# Side-chain swaps in an antibody Fv modelled against a RidA family protein

The binder covered a largely helical surface on a RidA family protein from the Burkholderia cepacia complex. Acidic and basic side chains were interspersed there with aromatic ones, and loops and strands bordered the helices.

Target sequence: MGYARGKRVGNHVFIAGCVASDGSAEVIGSNAYDQTRFIIDKIERYLNELGAELDDVVSTTTHLTGFDHFDGYCRAFSERFGEIRPVNTTVAVASLVDPGHFVEITAIAIVDD

Starting Fv: VH: EVKLEESGGGLVQPGGSMKLSCAASGFKSGDVPYDWVRQSPEKGLEWVAEIFTFFFRTAIHYAESVKGRFTVSRDDSKSSVYLQMNSLRAEDTGIYYCSGNFETYWGQGTLVTVSA VL: QVVLTQSPGIMSASPGEKVTITCSASSSVLYMYWFQQKPGTSPKLWIYSTTKLASGVPARFRGSGSGTSYSLTISRMEAEDAATYYCQQRSEDPTTFGGGTKLEIK

A model of the two together, with the target as the first chain:
């Protein structure tokens, strides 16, 4: 695969779409709430490795595999982003790469000098 | 600073009704998720109801113990959340807290006593 | 629903002692949340996502665990740490709380 999980260009940090996977074949979390919590922790870790923090996130895009996952996703999203308040697009898609994943989130952060 | 202030508690007889209010301030957006959590010596902390809006979709959920008897609502023009409690029972007695951002912020609580 | 069992129910600790409070879940959960409550006040979020300290929480507090077994640890007890601590799970609806651990200063 020819893509990076995260990339920093100057003060702009781009995090590739994250799903609830820890590097094994196992899906982490049996519902959208748990998957979203894990995904946001994963995004935070990648941001930290690139010198950014979750508070620096300005934009998120979320792909759900159905809107029956929406309430659980929103709950977890609000717990971590409710005060940061990035702009967001949330859509339902036909599928993600692995059928056990209900949520994928892409993030962009801007670090102030 | 975020603040939540509950009001409307008091003494009520079994089968009676009561409406709790929660005034919220200091949130940056009107899309705040709210929920009600109650506390009693017998049952400890117990989630009661939630109401949140995300992308103009409103979600409302109730604990099984209160479903059909309690109604949660919000008035964003007044930054307020309400809990209408009907058909009250002794086991509904407790301190009722209003919470924002899913238990991140808590009000001071208002005592509800259901007793003959 | 997921039942959270805290242990011990009540304990005392002298200043400087290490304190460990446990929370056992009836089924596996992904994260644990902890709240501190002092008499006459509302609960305060203390530890979130199992290990992360809420704003203003002293560094002597630590959260750990996974699956069905979680703990809150105070490396050195201080008088101001006397309170009741509650765990909470958010993995399964409805969200549920533990019964609390009352921590007293000797």
């Amino acid at each position: 695969m020819g893509y990076a999980r995260g990339k920093r260009v100057g003060n702009h940090v781009f995090i590739a779409g994250c799903v609830a996977s820890d590097g094994s074949a196992e899906v982490i979390g049996s519902n959208a709430y748990d998957q979203t919590r894990f995904i946001i922790d994963k995004i935070e870790r990648y941001l930290n490795e690139l010198g950014a923090e979750l508070d620096d996130v300005v934009s998120t895009t979320t792909h759900l595999t159905g809107f029956d996952h929406f309430d659980g996703y929103c709950r977890a999203f609000s717990e971590r982003f409710g005060e940061i308040r990035p702009v967001n697009t949330t859509v339902a898609v036909a599928s993600l790469v692995d059928p056990g994943h209900f949520v994928e989130i892409t993030a962009i952060a801007i670090v102030d000098d | 600073e975020v603040k939540l202030e509950e009001s409307g508690g008091g003494l009520v007889q079994p089968g009676g009704s009561m409406k709790l209010s929660c005034a919220a301030s200091g949130f940056k957006s009107g899309d705040v998720p709210y929920d009600w959590v109650r506390q009693s010596p017998e049952k400890g902390l117990e989630w009661v109801a939630e109401i949140f809006t995300f992308f103009f979709r409103t979600a409302i959920h109730y604990a099984e113990s209160v479903k059909g008897r309690f109604t949660v609502s919000r008035d964003d023009s007044k930054s307020s959340v309400y809990l209408q409690m009907n058909s009250l029972r002794a086991e509904d007695t407790g301190i009722y807290y209003c919470s924002g951002n899913f238990e991140t912020y808590w009000g001071q609580g208002t005592l509800v006593t259901v007793s003959a | 629903q997921v039942v959270l069992t805290q242990s011990p129910g009540i304990m005392s600790a002298s200043p400087g002692e290490k304190v460990t409070i446990t929370c056992s879940a009836s089924s596996s959960v992904l994260y644990m949340y902890w709240f501190q409550q002092k008499p006459g006040t509302s609960p305060k979020l203390w530890i979130y996502s199992t290990t992360k300290l809420a704003s203003g929480v002293p560094a002597r507090f630590r959260g750990s665990g996974s699956g069905t077994s979680y703990s809150l640890t105070i490396s050195r007890m201080e008088a101001e740490d006397a309170a009741t601590y509650y765990c909470q799970q958010r993995s399964e609806d409805p969200t549920t709380f533990g019964g609390g651990t009352k921590l007293e200063i000797k």

Residues were numbered sequentially along each chain, without an antibody numbering scheme. All structures and outcomes came from computational prediction, and none was measured. Each round was built on, and compared with, the best design so far, called the template.

## Round 1: heavy-chain Phe55, Phe102 and Thr104

The heavy chain received tyrosine in place of Phe55, tyrosine in place of Phe102 and lysine in place of Thr104, and predicted affinity rose. In CDR-H2, Tyr55 kept the packing on target Phe70 and gave up Thr90, while hydrogen bonding to target Asn88. In CDR-H3, Tyr102 still lay against target Arg75 and Glu79 but left Ser78. Lys104 formed a salt bridge with target Glu83, where threonine had made no lasting contact. The new polar pairings plausibly helped, although no swap could be credited individually. All three entered the template.

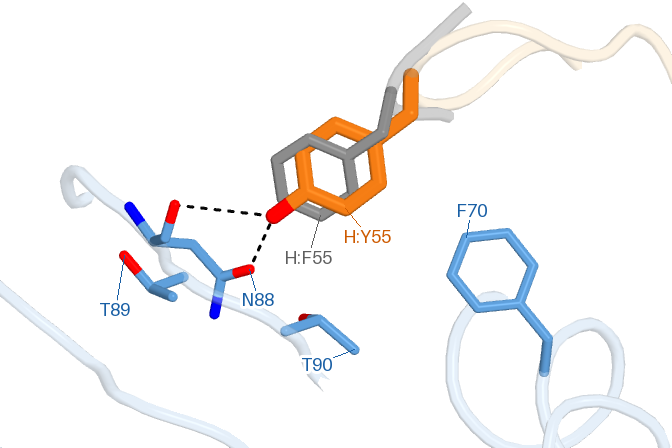
Tyrosine (orange) in place of heavy-chain Phe55 (gray), with target Phe70, Asn88, Thr89 and Thr90 in blue. Each close-up shows one of several predicted models, with close polar atoms joined by dashes; the text goes by what most predictions agree on, which may be fewer bonds.

## Round 2: light-chain Ser49

With lysine in place of light-chain Ser49, computed binding went down. The CDR-L2 serine had only grazed target Asp41. Lysine formed a salt bridge with it but also brought positive charge near target Arg80, and heavy-chain Lys104 and Tyr105 lost their bonds to target Glu83. Repulsion and those losses may have outweighed the new pair, and serine stayed.

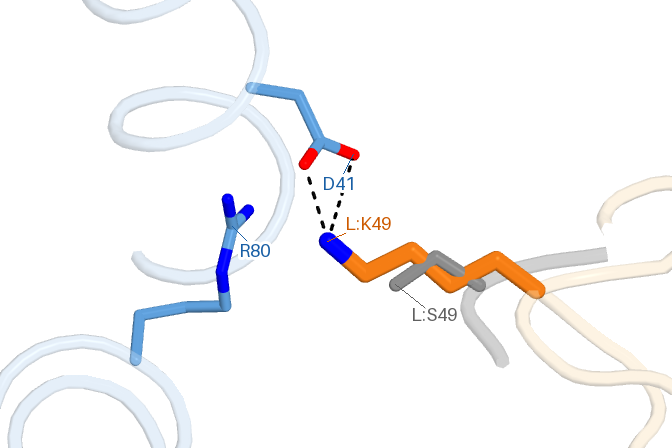
Lysine in place of light-chain Ser49, with target Asp41 and Arg80.

## Round 3: heavy-chain Phe54 and Tyr105, light-chain Tyr31

Tyrosine in place of heavy-chain Phe54, asparagine in place of heavy-chain Tyr105 and phenylalanine in place of light-chain Tyr31 together made predicted affinity fall sharply. The complex could not be modelled reliably, so no new contacts could be read. In the template, Phe54 rested on target Phe70 and Cys74, Tyr105 packed and hydrogen bonded with target Glu83, and Tyr31 lay on target Arg37 and Phe38 while bonding to Asp41. Any of these could have been disturbed, and all three swaps were discarded.

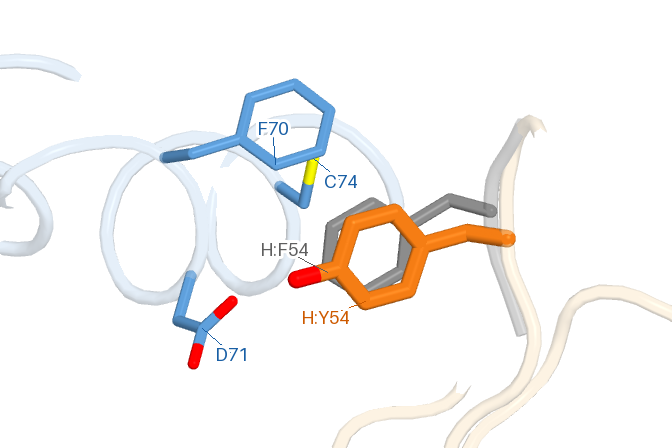
Tyrosine in place of heavy-chain Phe54, with target Phe70, Asp71 and Cys74.

## Round 4: light-chain Tyr31

Predicted affinity fell with proline in place of light-chain Tyr31. This CDR-L1 position still touched target Arg37 but lost the packing on Phe38 and the hydrogen bond to Asp41. Proline has neither the reach nor the hydroxyl of tyrosine, which probably explained the loss. The template was unchanged.

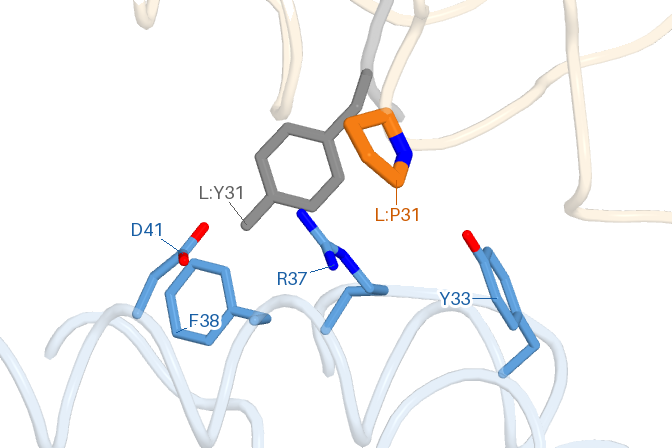
Proline in place of light-chain Tyr31, with target Tyr33, Arg37, Phe38 and Asp41.

## Round 5: heavy-chain Tyr102 and Tyr105, light-chain Tyr31

Lysine in place of heavy-chain Tyr102, glutamine in place of heavy-chain Tyr105 and glutamate in place of light-chain Tyr31 sent computed binding far down. Lys102 touched target Glu79 but no longer Arg75. Gln105 preserved the hydrogen bond to target Glu83 without the packing. Glu31 formed a salt bridge with target Arg37, but lost Phe38 and sat near the like-charged Asp41. Removing three rings may have cost more than polar contacts could repay, though the effects were not separable. None was kept.

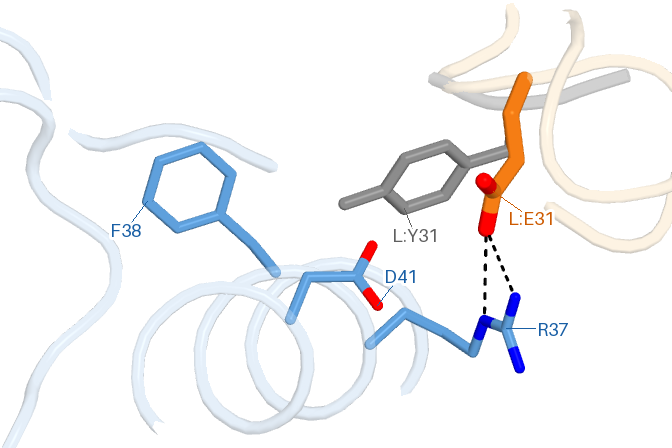
Glutamate in place of light-chain Tyr31, with target Arg37, Phe38 and Asp41.

## Round 6: heavy-chain Tyr55

Glutamine in place of heavy-chain Tyr55 left predicted affinity about level. Tyrosine had packed on target Phe70 and hydrogen bonded to Asn88, whereas glutamine made no persistent contact. Those interactions therefore seemed to contribute little, which cast doubt on the role of Tyr55 in round 1. The template retained tyrosine.

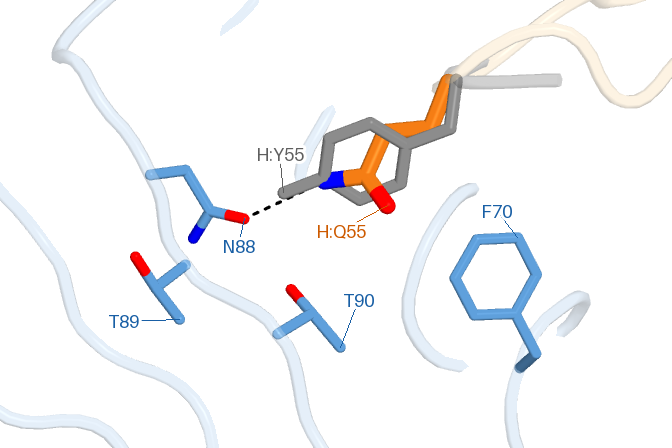
Glutamine in place of heavy-chain Tyr55, with target Phe70, Asn88, Thr89 and Thr90.

## Round 7: light-chain Arg90

Computed binding went down steeply with glutamine in place of light-chain Arg90. The CDR-L3 arginine had packed on target Tyr33 and formed a salt bridge with target Glu79, and the variant yielded no dependable binding geometry. Glutamine is shorter and neutral, so arginine's length, its charge or both were probably needed. Arginine remained.

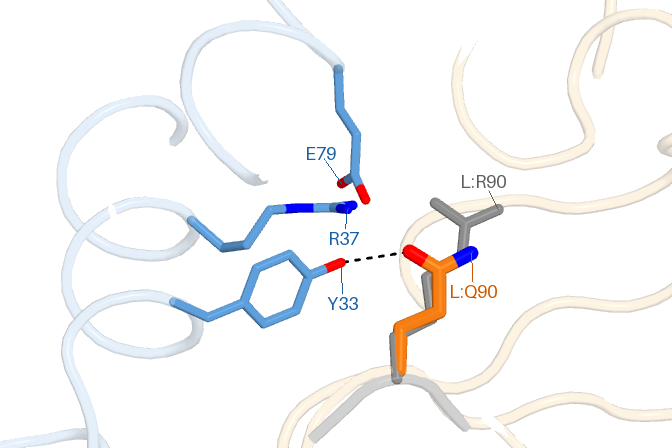
Glutamine in place of light-chain Arg90, with target Tyr33, Arg37 and Glu79.

## Round 8: light-chain Tyr31

When glutamine was put in place of light-chain Tyr31, predicted affinity fell. Glutamine only brushed target Arg37 and, despite its amide, did not replace the hydrogen bond to Asp41 or the packing on Phe38. As with proline, the result suggested that the site suited a broad ring bearing a hydrogen-bond donor. The swap was dropped.

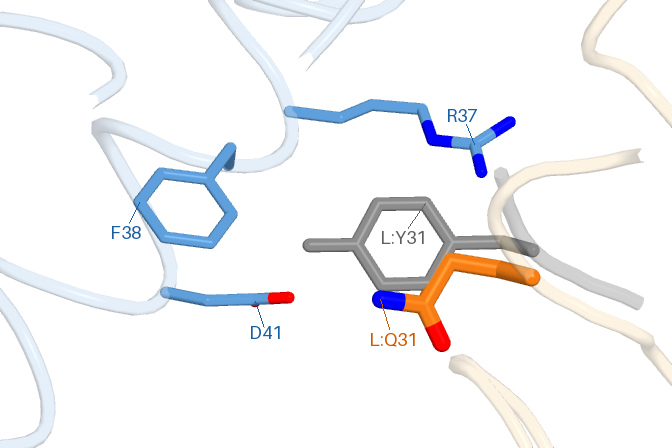
Glutamine in place of light-chain Tyr31, with target Arg37, Phe38 and Asp41.

## Round 9: heavy-chain Asn101

With histidine in place of heavy-chain Asn101, computed binding went up. The CDR-H3 asparagine had scarcely reached target Glu83, while histidine packed on both Gly82 and Glu83 at the end of a helix. Neighbouring heavy-chain Tyr102 also regained target Ser78, although light-chain packing on target Ile28 and Arg37 lessened. A flat polar ring probably fitted well over glycine, which has no side chain to obstruct it. His101 joined the template.

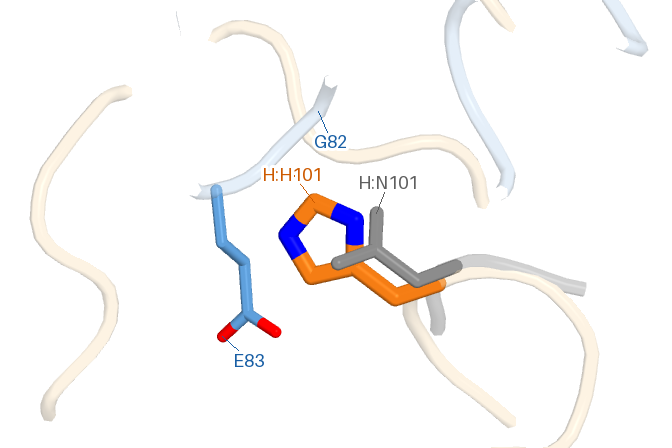
Histidine in place of heavy-chain Asn101, with target Gly82 and Glu83.

## Round 10: heavy-chain Pro33

Serine in place of heavy-chain Pro33 made no clear difference to predicted affinity. Neither residue held a contact with the target. Elsewhere in CDR-H1, Ser29 and Asp31 lost their bonds to target Arg85 while Lys28 came to rest on it, suggesting that this edge tolerated rearrangement. Proline was retained.

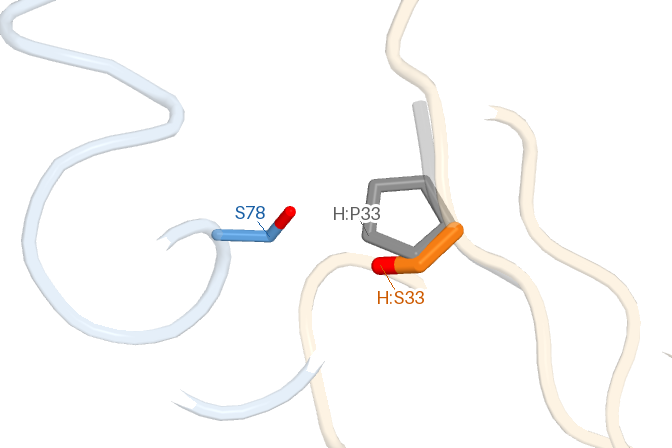
Serine in place of heavy-chain Pro33, with target Ser78.

## Round 11: heavy-chain Lys28 and Ala59, light-chain Ser91

Predicted affinity fell a long way with tyrosine in place of heavy-chain Lys28, proline in place of heavy-chain Ala59 and alanine in place of light-chain Ser91. Position 28 had no stable contact before or after, and position 59 remained marginal to target Asp71. Ser91, in CDR-L3, had hydrogen bonded to target Asp34 and Arg37 and made a backbone bond with Asn31, and alanine kept none of these. That loss was a plausible cause, but proline might also have strained CDR-H2, where Arg57 lost a salt bridge to target Asp71. The set was discarded.

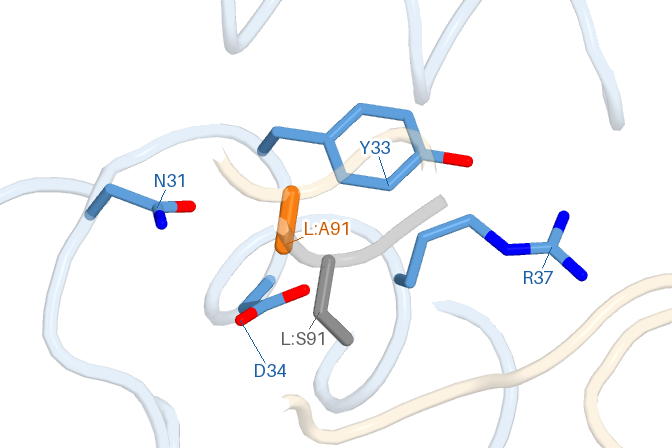
Alanine in place of light-chain Ser91, with target Asn31, Tyr33, Asp34 and Arg37.

## Round 12: heavy-chain Arg57

Computed binding held roughly steady with phenylalanine in place of heavy-chain Arg57. Both CDR-H2 side chains packed on target Phe70, and the salt bridge to target Asp71 gave way to packing on that residue. Either the bridge was worth little or the added packing offset it. The template kept arginine.

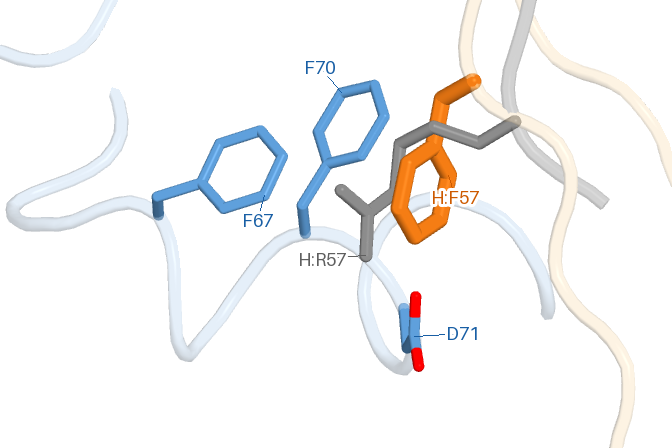
Phenylalanine in place of heavy-chain Arg57, with target Phe67, Phe70 and Asp71.

## Round 13: light-chain Ser91

Tryptophan in place of light-chain Ser91 caused a large fall in predicted affinity. No trustworthy complex emerged to compare with serine's hydrogen bonds to target Asn31, Asp34 and Arg37. The bulky indole may have crowded the site, and, like alanine in round 11, it lacked the hydroxyl. Serine stayed.

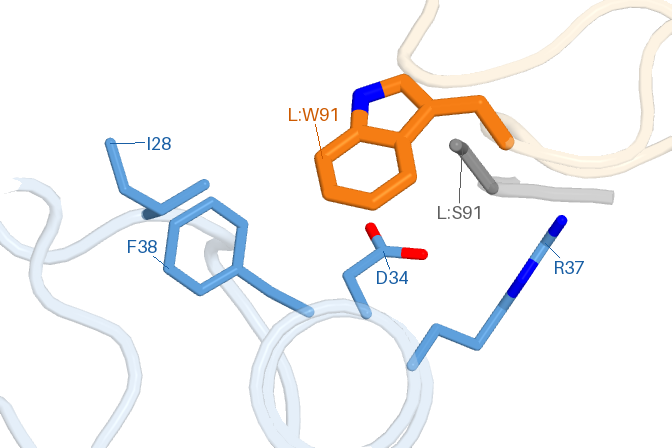
Tryptophan in place of light-chain Ser91, with target Ile28, Asp34, Arg37 and Phe38.

## Round 14: light-chain Leu30

With tyrosine in place of light-chain Leu30, computed binding went down. The CDR-L1 leucine had packed on target Asp34, and tyrosine extended this to Ile28 and Gly29. Target Arg37 also switched its hydrogen bond from light-chain Ser91 to Ser49. These changes did not clearly account for the result, and the swap was not adopted.

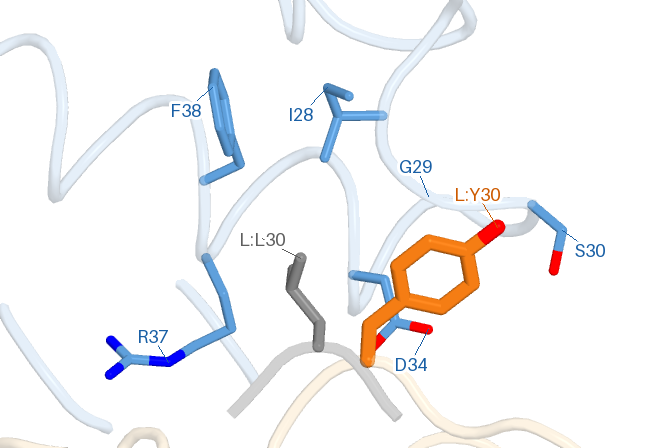
Tyrosine in place of light-chain Leu30, with target Ile28, Gly29, Ser30, Asp34, Arg37 and Phe38.

## Round 15: light-chain Glu92

Predicted affinity rose with proline in place of light-chain Glu92. Neither side chain made a sustained target contact, so the effect appeared indirect. Within CDR-L3, Ser91 gained packing on target Tyr33 while losing its bond to Arg37, and Thr95 gained a hydrogen bond to target Arg75. Proline may have steadied the loop in a favorable shape, or removing a negative charge may have helped. Pro92 was carried into the template.

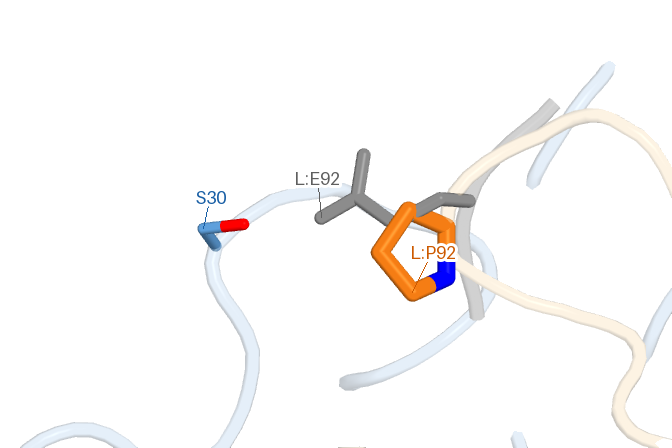
Proline in place of light-chain Glu92, with target Ser30.

## Round 16: heavy-chain Tyr105

Serine in place of heavy-chain Tyr105 drove computed binding down sharply. Tyrosine had packed on target Glu83 and hydrogen bonded to it, whereas serine made no lasting contact. Packing was also lost between heavy-chain Lys104 and target Glu83, Tyr102 and target Arg75, and Ser29 and target Arg85. The ring probably both positioned the hydroxyl and supported CDR-H3, consistent with the falls in the combined rounds containing asparagine or glutamine here. Tyrosine was kept.

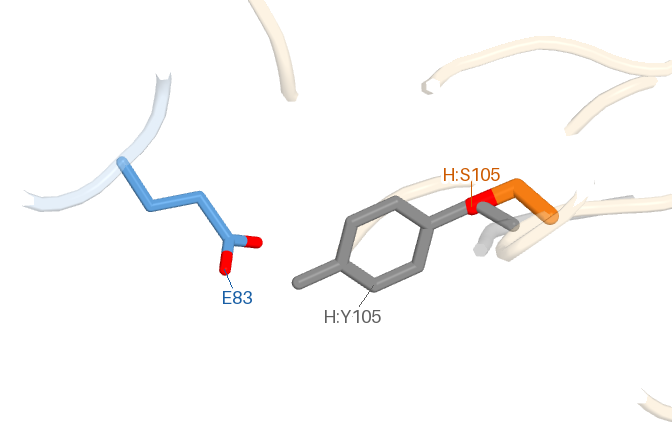
Serine in place of heavy-chain Tyr105, with target Glu83.

## The resulting design

The best design was the template from round 15, carrying heavy-chain Tyr55, His101, Tyr102 and Lys104 and light-chain Pro92. Its predicted affinity was far above that of the starting Fv, and its interface was modelled with confidence.

Final Fv: VH: EVKLEESGGGLVQPGGSMKLSCAASGFKSGDVPYDWVRQSPEKGLEWVAEIFTFYFRTAIHYAESVKGRFTVSRDDSKSSVYLQMNSLRAEDTGIYYCSGHYEKYWGQGTLVTVSA VL: QVVLTQSPGIMSASPGEKVTITCSASSSVLYMYWFQQKPGTSPKLWIYSTTKLASGVPARFRGSGSGTSYSLTISRMEAEDAATYYCQQRSPDPTTFGGGTKLEIK

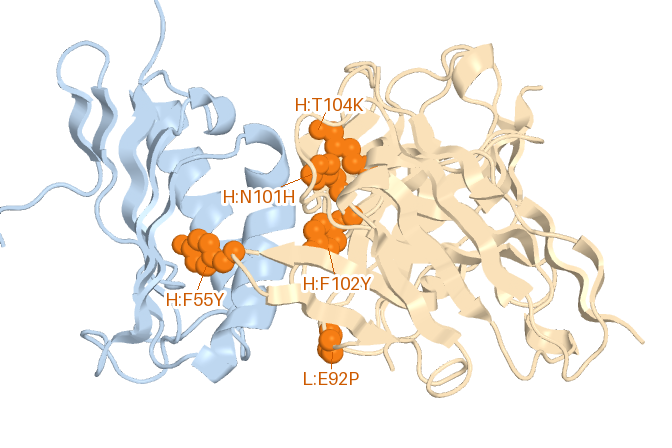
The whole final complex, with the target in pale blue, the binder in pale orange and the side chains that differ from the start as orange spheres.

## What the predictions favored on this target

Single swaps pointed to four positions as the main supports of the interface. The predictions favored tyrosine at heavy-chain 105 against target Glu83, and a long, positive arginine at light-chain 90 between target Tyr33 and Glu79. They also favored a small polar serine at light-chain 91 beside target Asp34, and tyrosine at light-chain 31 spanning target Arg37, Phe38 and Asp41.

Computed binding benefited from histidine at heavy-chain 101 over target Gly82 and Glu83, and from proline at light-chain 92. Heavy-chain Tyr102 and Lys104 were supported only as part of a combination, while heavy-chain positions 33, 55 and 57 each tolerated the alternative tried alone.

The predictions argued against replacing the two key tyrosines with smaller side chains, putting glutamine at light-chain 90, enlarging light-chain 30 or 91, and placing lysine at light-chain 49 near target Arg80. On this surface of mixed charge, an extra salt bridge or wider packing did not by itself ensure higher predicted affinity.